# Fitting a minibinder to a glyoxalase-like protein

A surface that mixes small polar side chains, scattered hydrophobic groups and charges of both signs is a demanding one to bind. A partner has to displace water, replace the hydrogen bonds that water made, and keep like charges apart. That is the problem posed by this site on a glyoxalase-like domain-containing protein from Janibacter alkaliphilus.

Target sequence: MGEPMGSELVVGEWSWAPVEEVVAWARFWASASWPMTEDVAIDLGVAHLGWSVDEKGAAVGPWPLNRPGVTLSRDYGDKDCHGFSFKVTDVVGRPEELLDADGQRLWEAFLRDRFTLLVRALTPELRESKRLREKLEDSSLVTARWDLPDGGIRWDVTQSAGSVTCWVSSPESAQVERNLGN

Starting 71-residue binder: SDFDDDDDEILKKLYKEVKKLIEELGYDPDDYDLDQIYHQLKKKLRYMRNKGKKDDDEAYEELLKFVKKLI

Predicted structure:
Amino acid sequence: MGEPMGSELVVGEWSWAPVEEVVAWARFWASASWPMTEDVAIDLGVAHLGWSVDEKGAAVGPWPLNRPGVTLSRDYGDKDCHGFSFKVTDVVGRPEELLDADGQRLWEAFLRDRFTLLVRALTPELRESKRLREKLEDSSLVTARWDLPDGGIRWDVTQSAGSVTCWVSSPESAQVERNLGN
Amino acid sequence: SDFDDDDDEILKKLYKEVKKLIEELGYDPDDYDLDQIYHQLKKKLRYMRNKGKKDDDEAYEELLKFVKKLI
């Protein structure tokens, strides 16, 4: 059986999180009371942001992405949620393998457009503290970062070759990163 | 780099294991953004080392649990 034509993510038909909804999430989490546990964060996401919980107890966002999970982070023995991440685009893990040259150009333009639009929308709502370009061992990653005032949360938007992702850091986690020079 | 040689080895080992784990669970690694996963693992390891005295085995197991949440 050959690869199904048009049955998987069709080039140019990729999904994304609506920018205004991501901005609403940023406002919500910026105003929330920190610290909080993962359970509290999930309850808030379900009550206010359209999250659901799957049969394994994992948080799932409301957008029709091929990877809609919301991944919360804490360490063993630490009750406090350090933060969470979610995709704002579909994921294409290896676009250089999965797409032809035209598809790759469209995919790169798609990600750049989603990153740019989101950064533009978040900037008046949050105070951008820096724009980072990170070279990972195997790739490049571009991050726009906002540290909210008065020791608030940190909001990152990252673009890789395969997706645009948001990462929310608790105030405590953000301060640890700042103390380390990040 | 923010990491010593032992930390770099943990991350390299885990990165290889992530791909295996995706496959073992019946998923296609091409559906995952491994660069974003690696970035998140680096951030988490940095946090764990700053907060505590986790030995290499404990750090690895915590990172592996986190990877399973990302998958």

All structures and binding effects here are computed predictions, not laboratory results. Mutations are always in the binder, and each variant is built on and compared with the current lead, initially the starting design.

## The loop before helix 2 and its neighbors

Q: How does Y32L+Q36Y+R46I fare?

A: The calculation disfavors it. Q36 hydrogen-bonds to target T158, S160 and T165, whereas the bulkier Y36 reaches target T71 and W167 instead. L32 loses the tyrosine's packing on target R67, and I46 cannot keep the arginine's salt bridge to target E177. The binder also shifts, so no single mutation can be blamed.

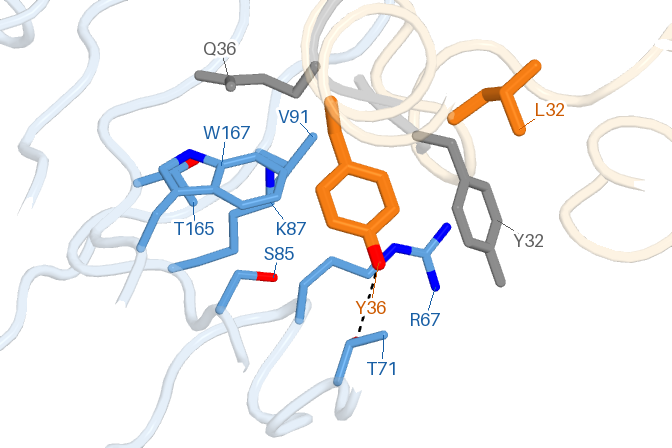
Q36Y and Y32L near target R67, T71 and W167, with old side chains gray, new ones orange and target residues blue. In every panel, a dashed line is a polar contact in that particular model; only those that persist from model to model count as bonds in the text.

Q: What happens with Y15P+D33L+D35K?

A: It is strongly disfavored, and no reliable binding mode emerges. In the lead, loop residue D33 hydrogen-bonds to target S160 and S163, which a leucine side chain cannot do. D35, in helix 2, bonds to target S139, and lysine reverses its charge. Y15 has no stable contact, but proline could disrupt helix 1.

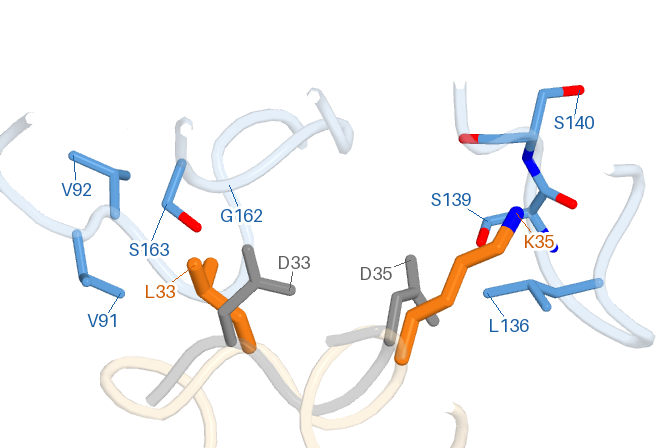
D35K and D33L laid onto the earlier design's pose, near target L136, S139 and S163.

Q: What about D33Q+Q36K?

A: This too is strongly disfavored, with its placement uncertain. Both positions normally bond to the target's serine- and threonine-rich patch around S160. Glutamine is longer than aspartate and uncharged, while lysine cannot accept hydrogen bonds as Q36 can, so either could spoil the fit.

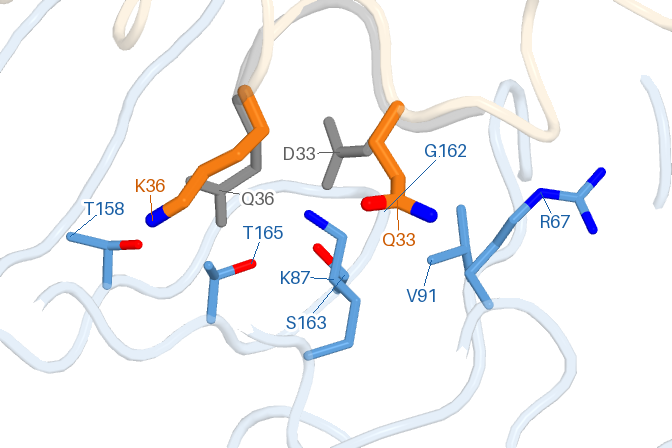
Q36K and D33Q laid onto the earlier design's pose, near target T158, S163 and T165.

Q: How does the calculation treat D35G+Q36K?

A: It heavily disfavors the pair and finds no dependable pose. Glycine removes the side chain that touches target L136 and S139, and may loosen helix 2. K36 would bring a positive charge near target K87, a possible liability shared with the previous variant.

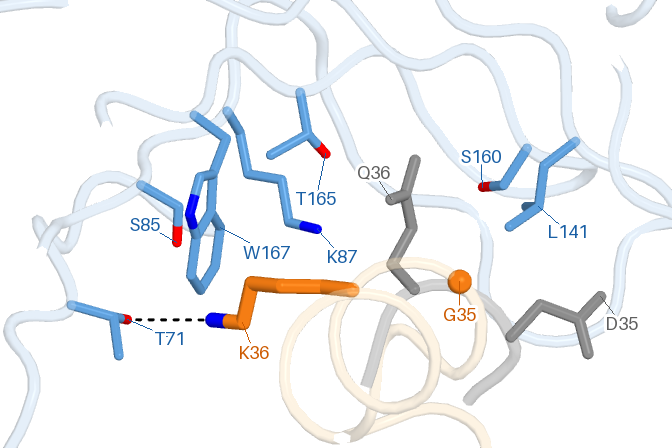
Q36K and D35G with target S85, K87, S160 and T165.

## Helix 3, helix 2 and the acidic loop

Q: What is the effect of N50A+E62M+F66L?

A: The calculation is indifferent. In helix 3, M62 keeps the packing on target Y76, giving up a backbone hydrogen bond but removing a negative charge near target D75. L66 only grazes target T71, where F66 covers T71 and S73. In helix 2, A50 touches target L180 instead of V176. Gains and losses may cancel, or all may be small.

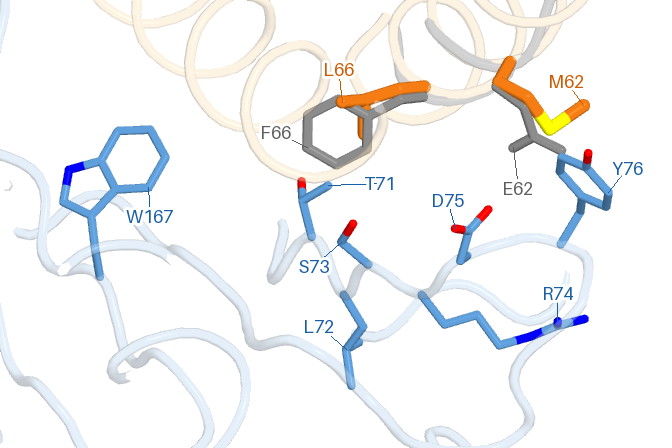
E62M and F66L beside target T71, S73, D75 and Y76.

Q: Where does D33Q+K44R land?

A: It is sharply disfavored and has no well-defined pose. K44, in helix 2, bonds to target S73 and the R74 backbone and pairs with target D75. Arginine keeps the charge but changes the geometry. Every variant replacing D33 has fared badly, which casts suspicion on D33Q without clearing K44R.

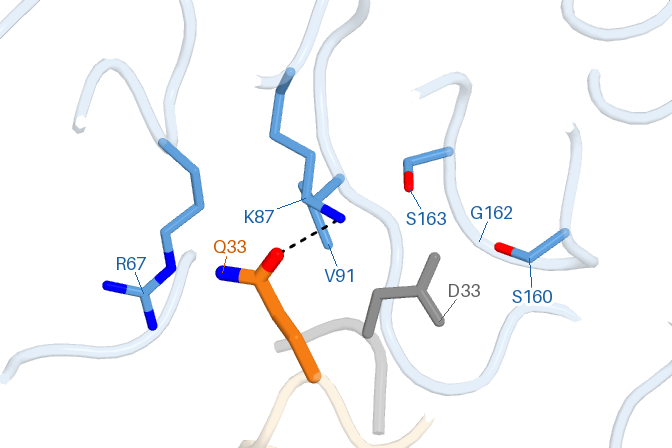
D33Q beside target S160, G162 and S163.

Q: And D30E+D35G+R46E?

A: The calculation strongly disfavors it and cannot place it with confidence. Loop residue D30 pairs with target R94 and touches L98, a fit that extra length might disturb. G35 again lacks a side chain for target S139, and E46 sets an acid where R46 pairs with target E177, suggesting repulsion.

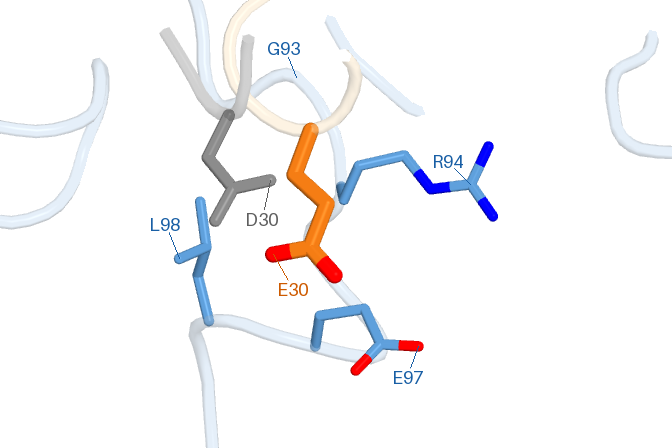
D30E with target G93, R94, E97 and L98.

Q: What does Y15K+D31E do?

A: It is favored and becomes the current lead. E31 keeps the salt bridge and backbone hydrogen bond to target R67, while neighboring D30 gains packing and a backbone bond with target R94. K15, like Y15, makes no persistent contact in this model. The loop may sit better, but the contacts do not reveal which mutation is responsible.

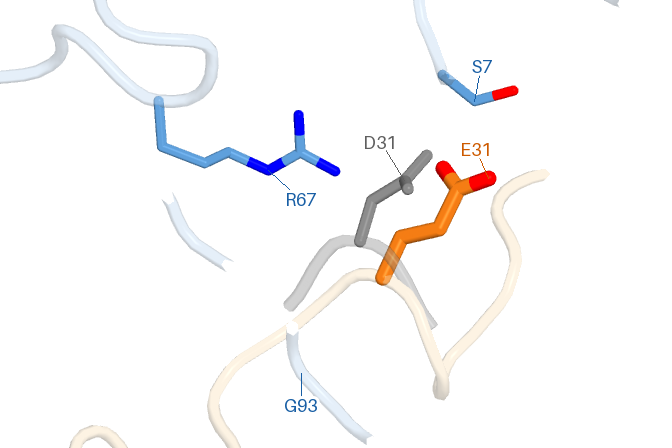
D31E with target S7, R67 and G93.

## The strand-facing helices and their flanks

Q: How does Q40E+K42A+L70M compare?

A: The calculation favors it, and these mutations are carried forward too. In helix 2, E40 keeps the hydrogen bond to target S85 and the packing on W167, and its charge may suit nearby target K87. A42 gives up a salt bridge to target E134, while M70 rests on target T71 as leucine does. Elsewhere, binder D2 gains a salt bridge to target R145, though close to the like-charged E134, and binder K53 packs on target Y76. No mutation can be credited alone.

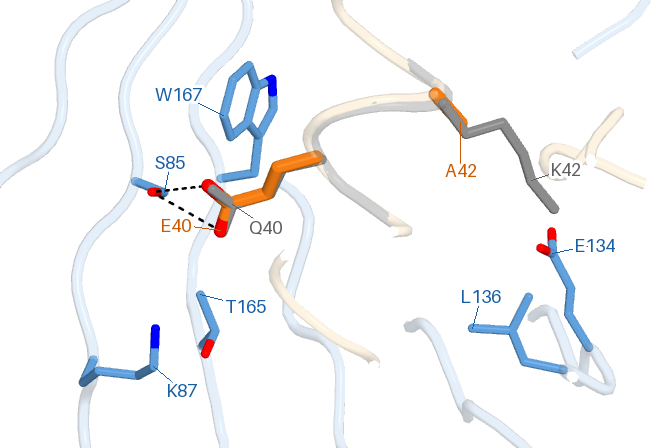
Q40E and K42A near target S85, K87, E134 and W167.

Q: What comes of R46D+K51R+K69D?

A: The variant is disfavored. D46 loses the salt bridge to target E177, and R51 fails to keep the one to target E172 despite retaining its charge. D69, in helix 3, loses its pairing with target E38 and its bond to the L72 backbone. These target acids appear to need well-placed positive partners.

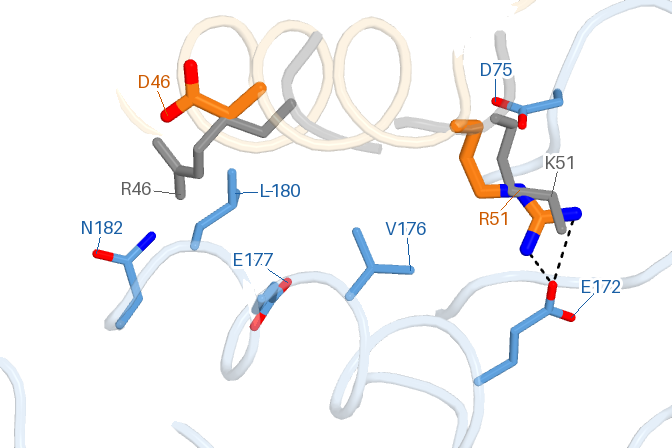
K51R and R46D near target E172, E177 and L180.

Q: How is F3L+D5R+Q36E judged?

A: The calculation disfavors it. Near the binder's N-terminus, L3 loses the phenylalanine's packing on target E134 and L136, and R5 loses a glancing contact with L136. E36 gains a salt bridge to target K87 but drops the hydrogen bonds to target T158, S163 and T165. Glutamate lacks the amide's donor group, which may matter more here than a new charge pair.

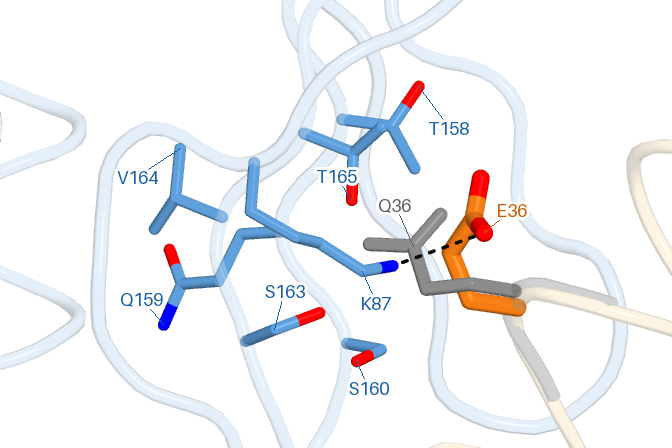
Q36E among target K87, T158, S163 and T165.

Q: What about H39L+M48I, both in helix 2?

A: It is neither favored nor disfavored, so the lead stays. L39 brushes target T158 instead of packing on L141, and I48 is as marginal against target D75 as methionine. Binder K44 gains a salt bridge to target D75, while those from binder D2 to target R145 and binder K15 to target E137 vanish. Neither mutated position seems decisive.

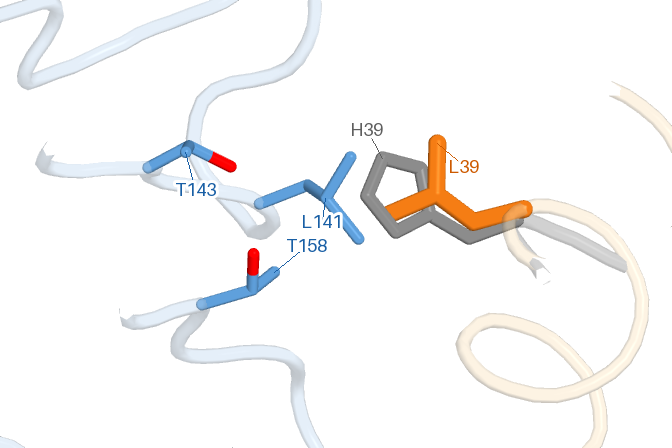
H39L with target L141, T143 and T158.

Q: What follows from Q36N+K53Q+E62H?

A: This combination is disfavored. Q53 and H62 both still pack on target Y76, and Q53 hydrogen-bonds to it. N36 bonds to target K87 in place of T158, S163 and T165, and binder F66 loses contact with target W167. Asparagine keeps the amide but is shorter, suggesting that reach also matters at position 36.

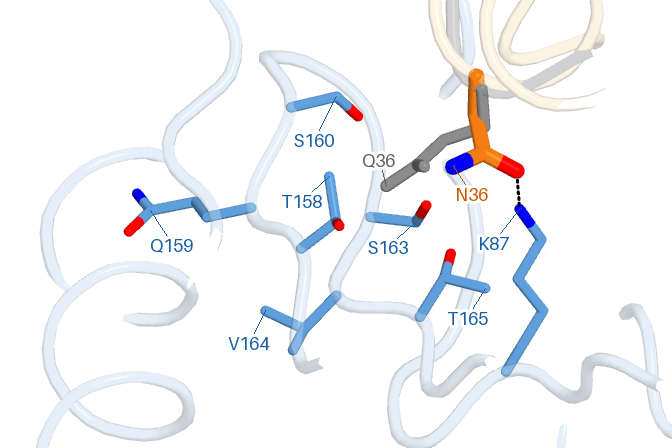
Q36N with target K87, T158, S163 and T165.

## The Y76 edge, the N-terminus and the loop

Q: How does E58V+E62Q fare in helix 3?

A: The calculation shows no preference. V58 gives up the hydrogen bond to target Y76, while Q62 packs on that ring as glutamate does. The bond from E58 therefore looks dispensable, perhaps because water can replace it.

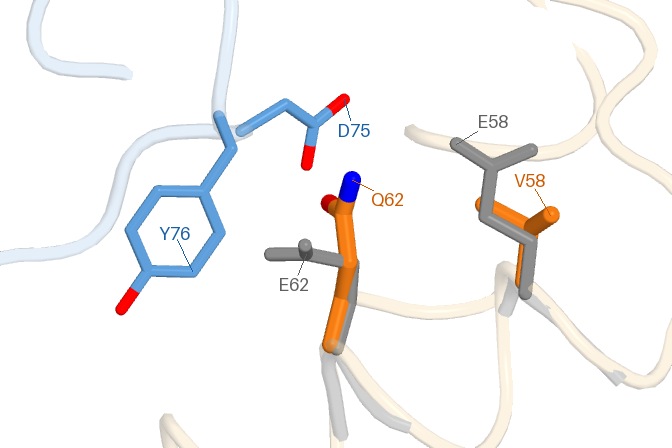
E62Q and E58V beside target D75 and Y76.

Q: And F3M+E58R?

A: It comes out about level with the lead. R58 packs on target Y76 instead of hydrogen-bonding, and M3 loses contact with target E134 and L136. Since that loss is tolerated here, Q36E or D5R is a likelier cause than F3L of the earlier setback.

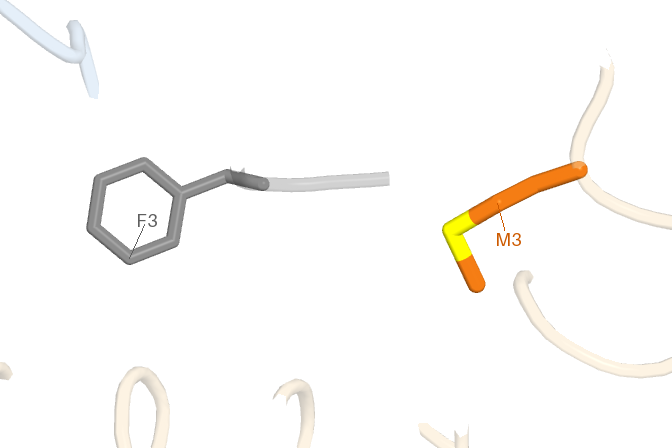
F3M, with the old binder laid onto the new pose and no target residue close enough to draw.

Q: What happens with D30Q+Q36K?

A: The calculation disfavors it by a wide margin. Q30 keeps its backbone bonds to target G93 and R94 and adds a hydrogen bond to target E97, but loses the R94 salt bridge. K36 merely rests on target T165, without any of the glutamine's hydrogen bonds. Every K36 variant is strongly disfavored, though losing the charge of D30 may contribute.

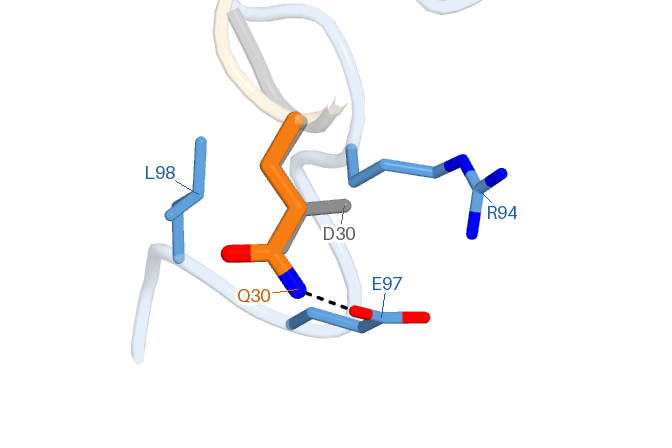
D30Q with target R94, E97 and L98.

## The whole interface

The best design carries Y15K+D31E+Q40E+K42A+L70M. The calculation strongly favors it over the start and models its interface with confidence.

Final sequence: SDFDDDDDEILKKLKKEVKKLIEELGYDPDEYDLDQIYHELAKKLRYMRNKGKKDDDEAYEELLKFVKKMI

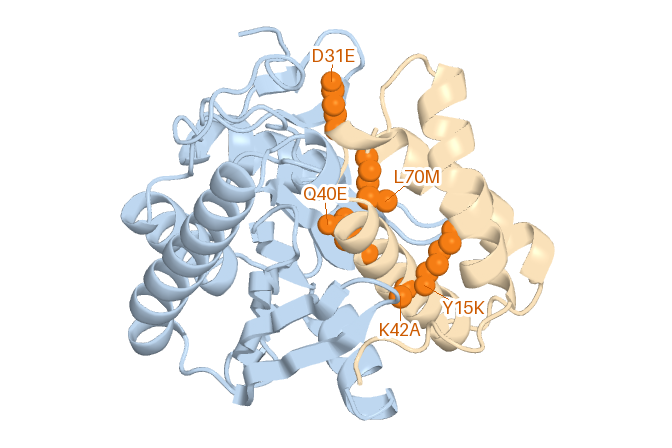
The final complex, with the target pale blue, the binder pale orange and side chains that differ from the start as orange spheres.

Because mutations always come in groups, the lessons for individual positions are inferences. The predictions favor precisely sized polar groups where the loop meets helix 2: binder D33 at target S160 and S163, D35 at target S139, and Q36 at target T158, S163 and T165. Every variant that replaces one of these is disfavored.

They also favor matched charges. Binder D30 and E31 meet target R94 and R67, while binder K43, R46, K51 and K69 meet target D156, E177, E172 and E38. Binder E40 and K44 hydrogen-bond to target S85 and S73, and the aromatic Y32, Y47 and F66 pack on target R67, H82 and W167, respectively, although Y47 and K43 are never varied. Binder positions 3, 39, 48, 50, 58, 62 and 66 tolerate at least some change.

The predictions argue against acids at binder positions 46 and 69, against losing the negative charge at 30, and above all against disturbing the side chains at 33, 35 and 36, even with close chemical relatives.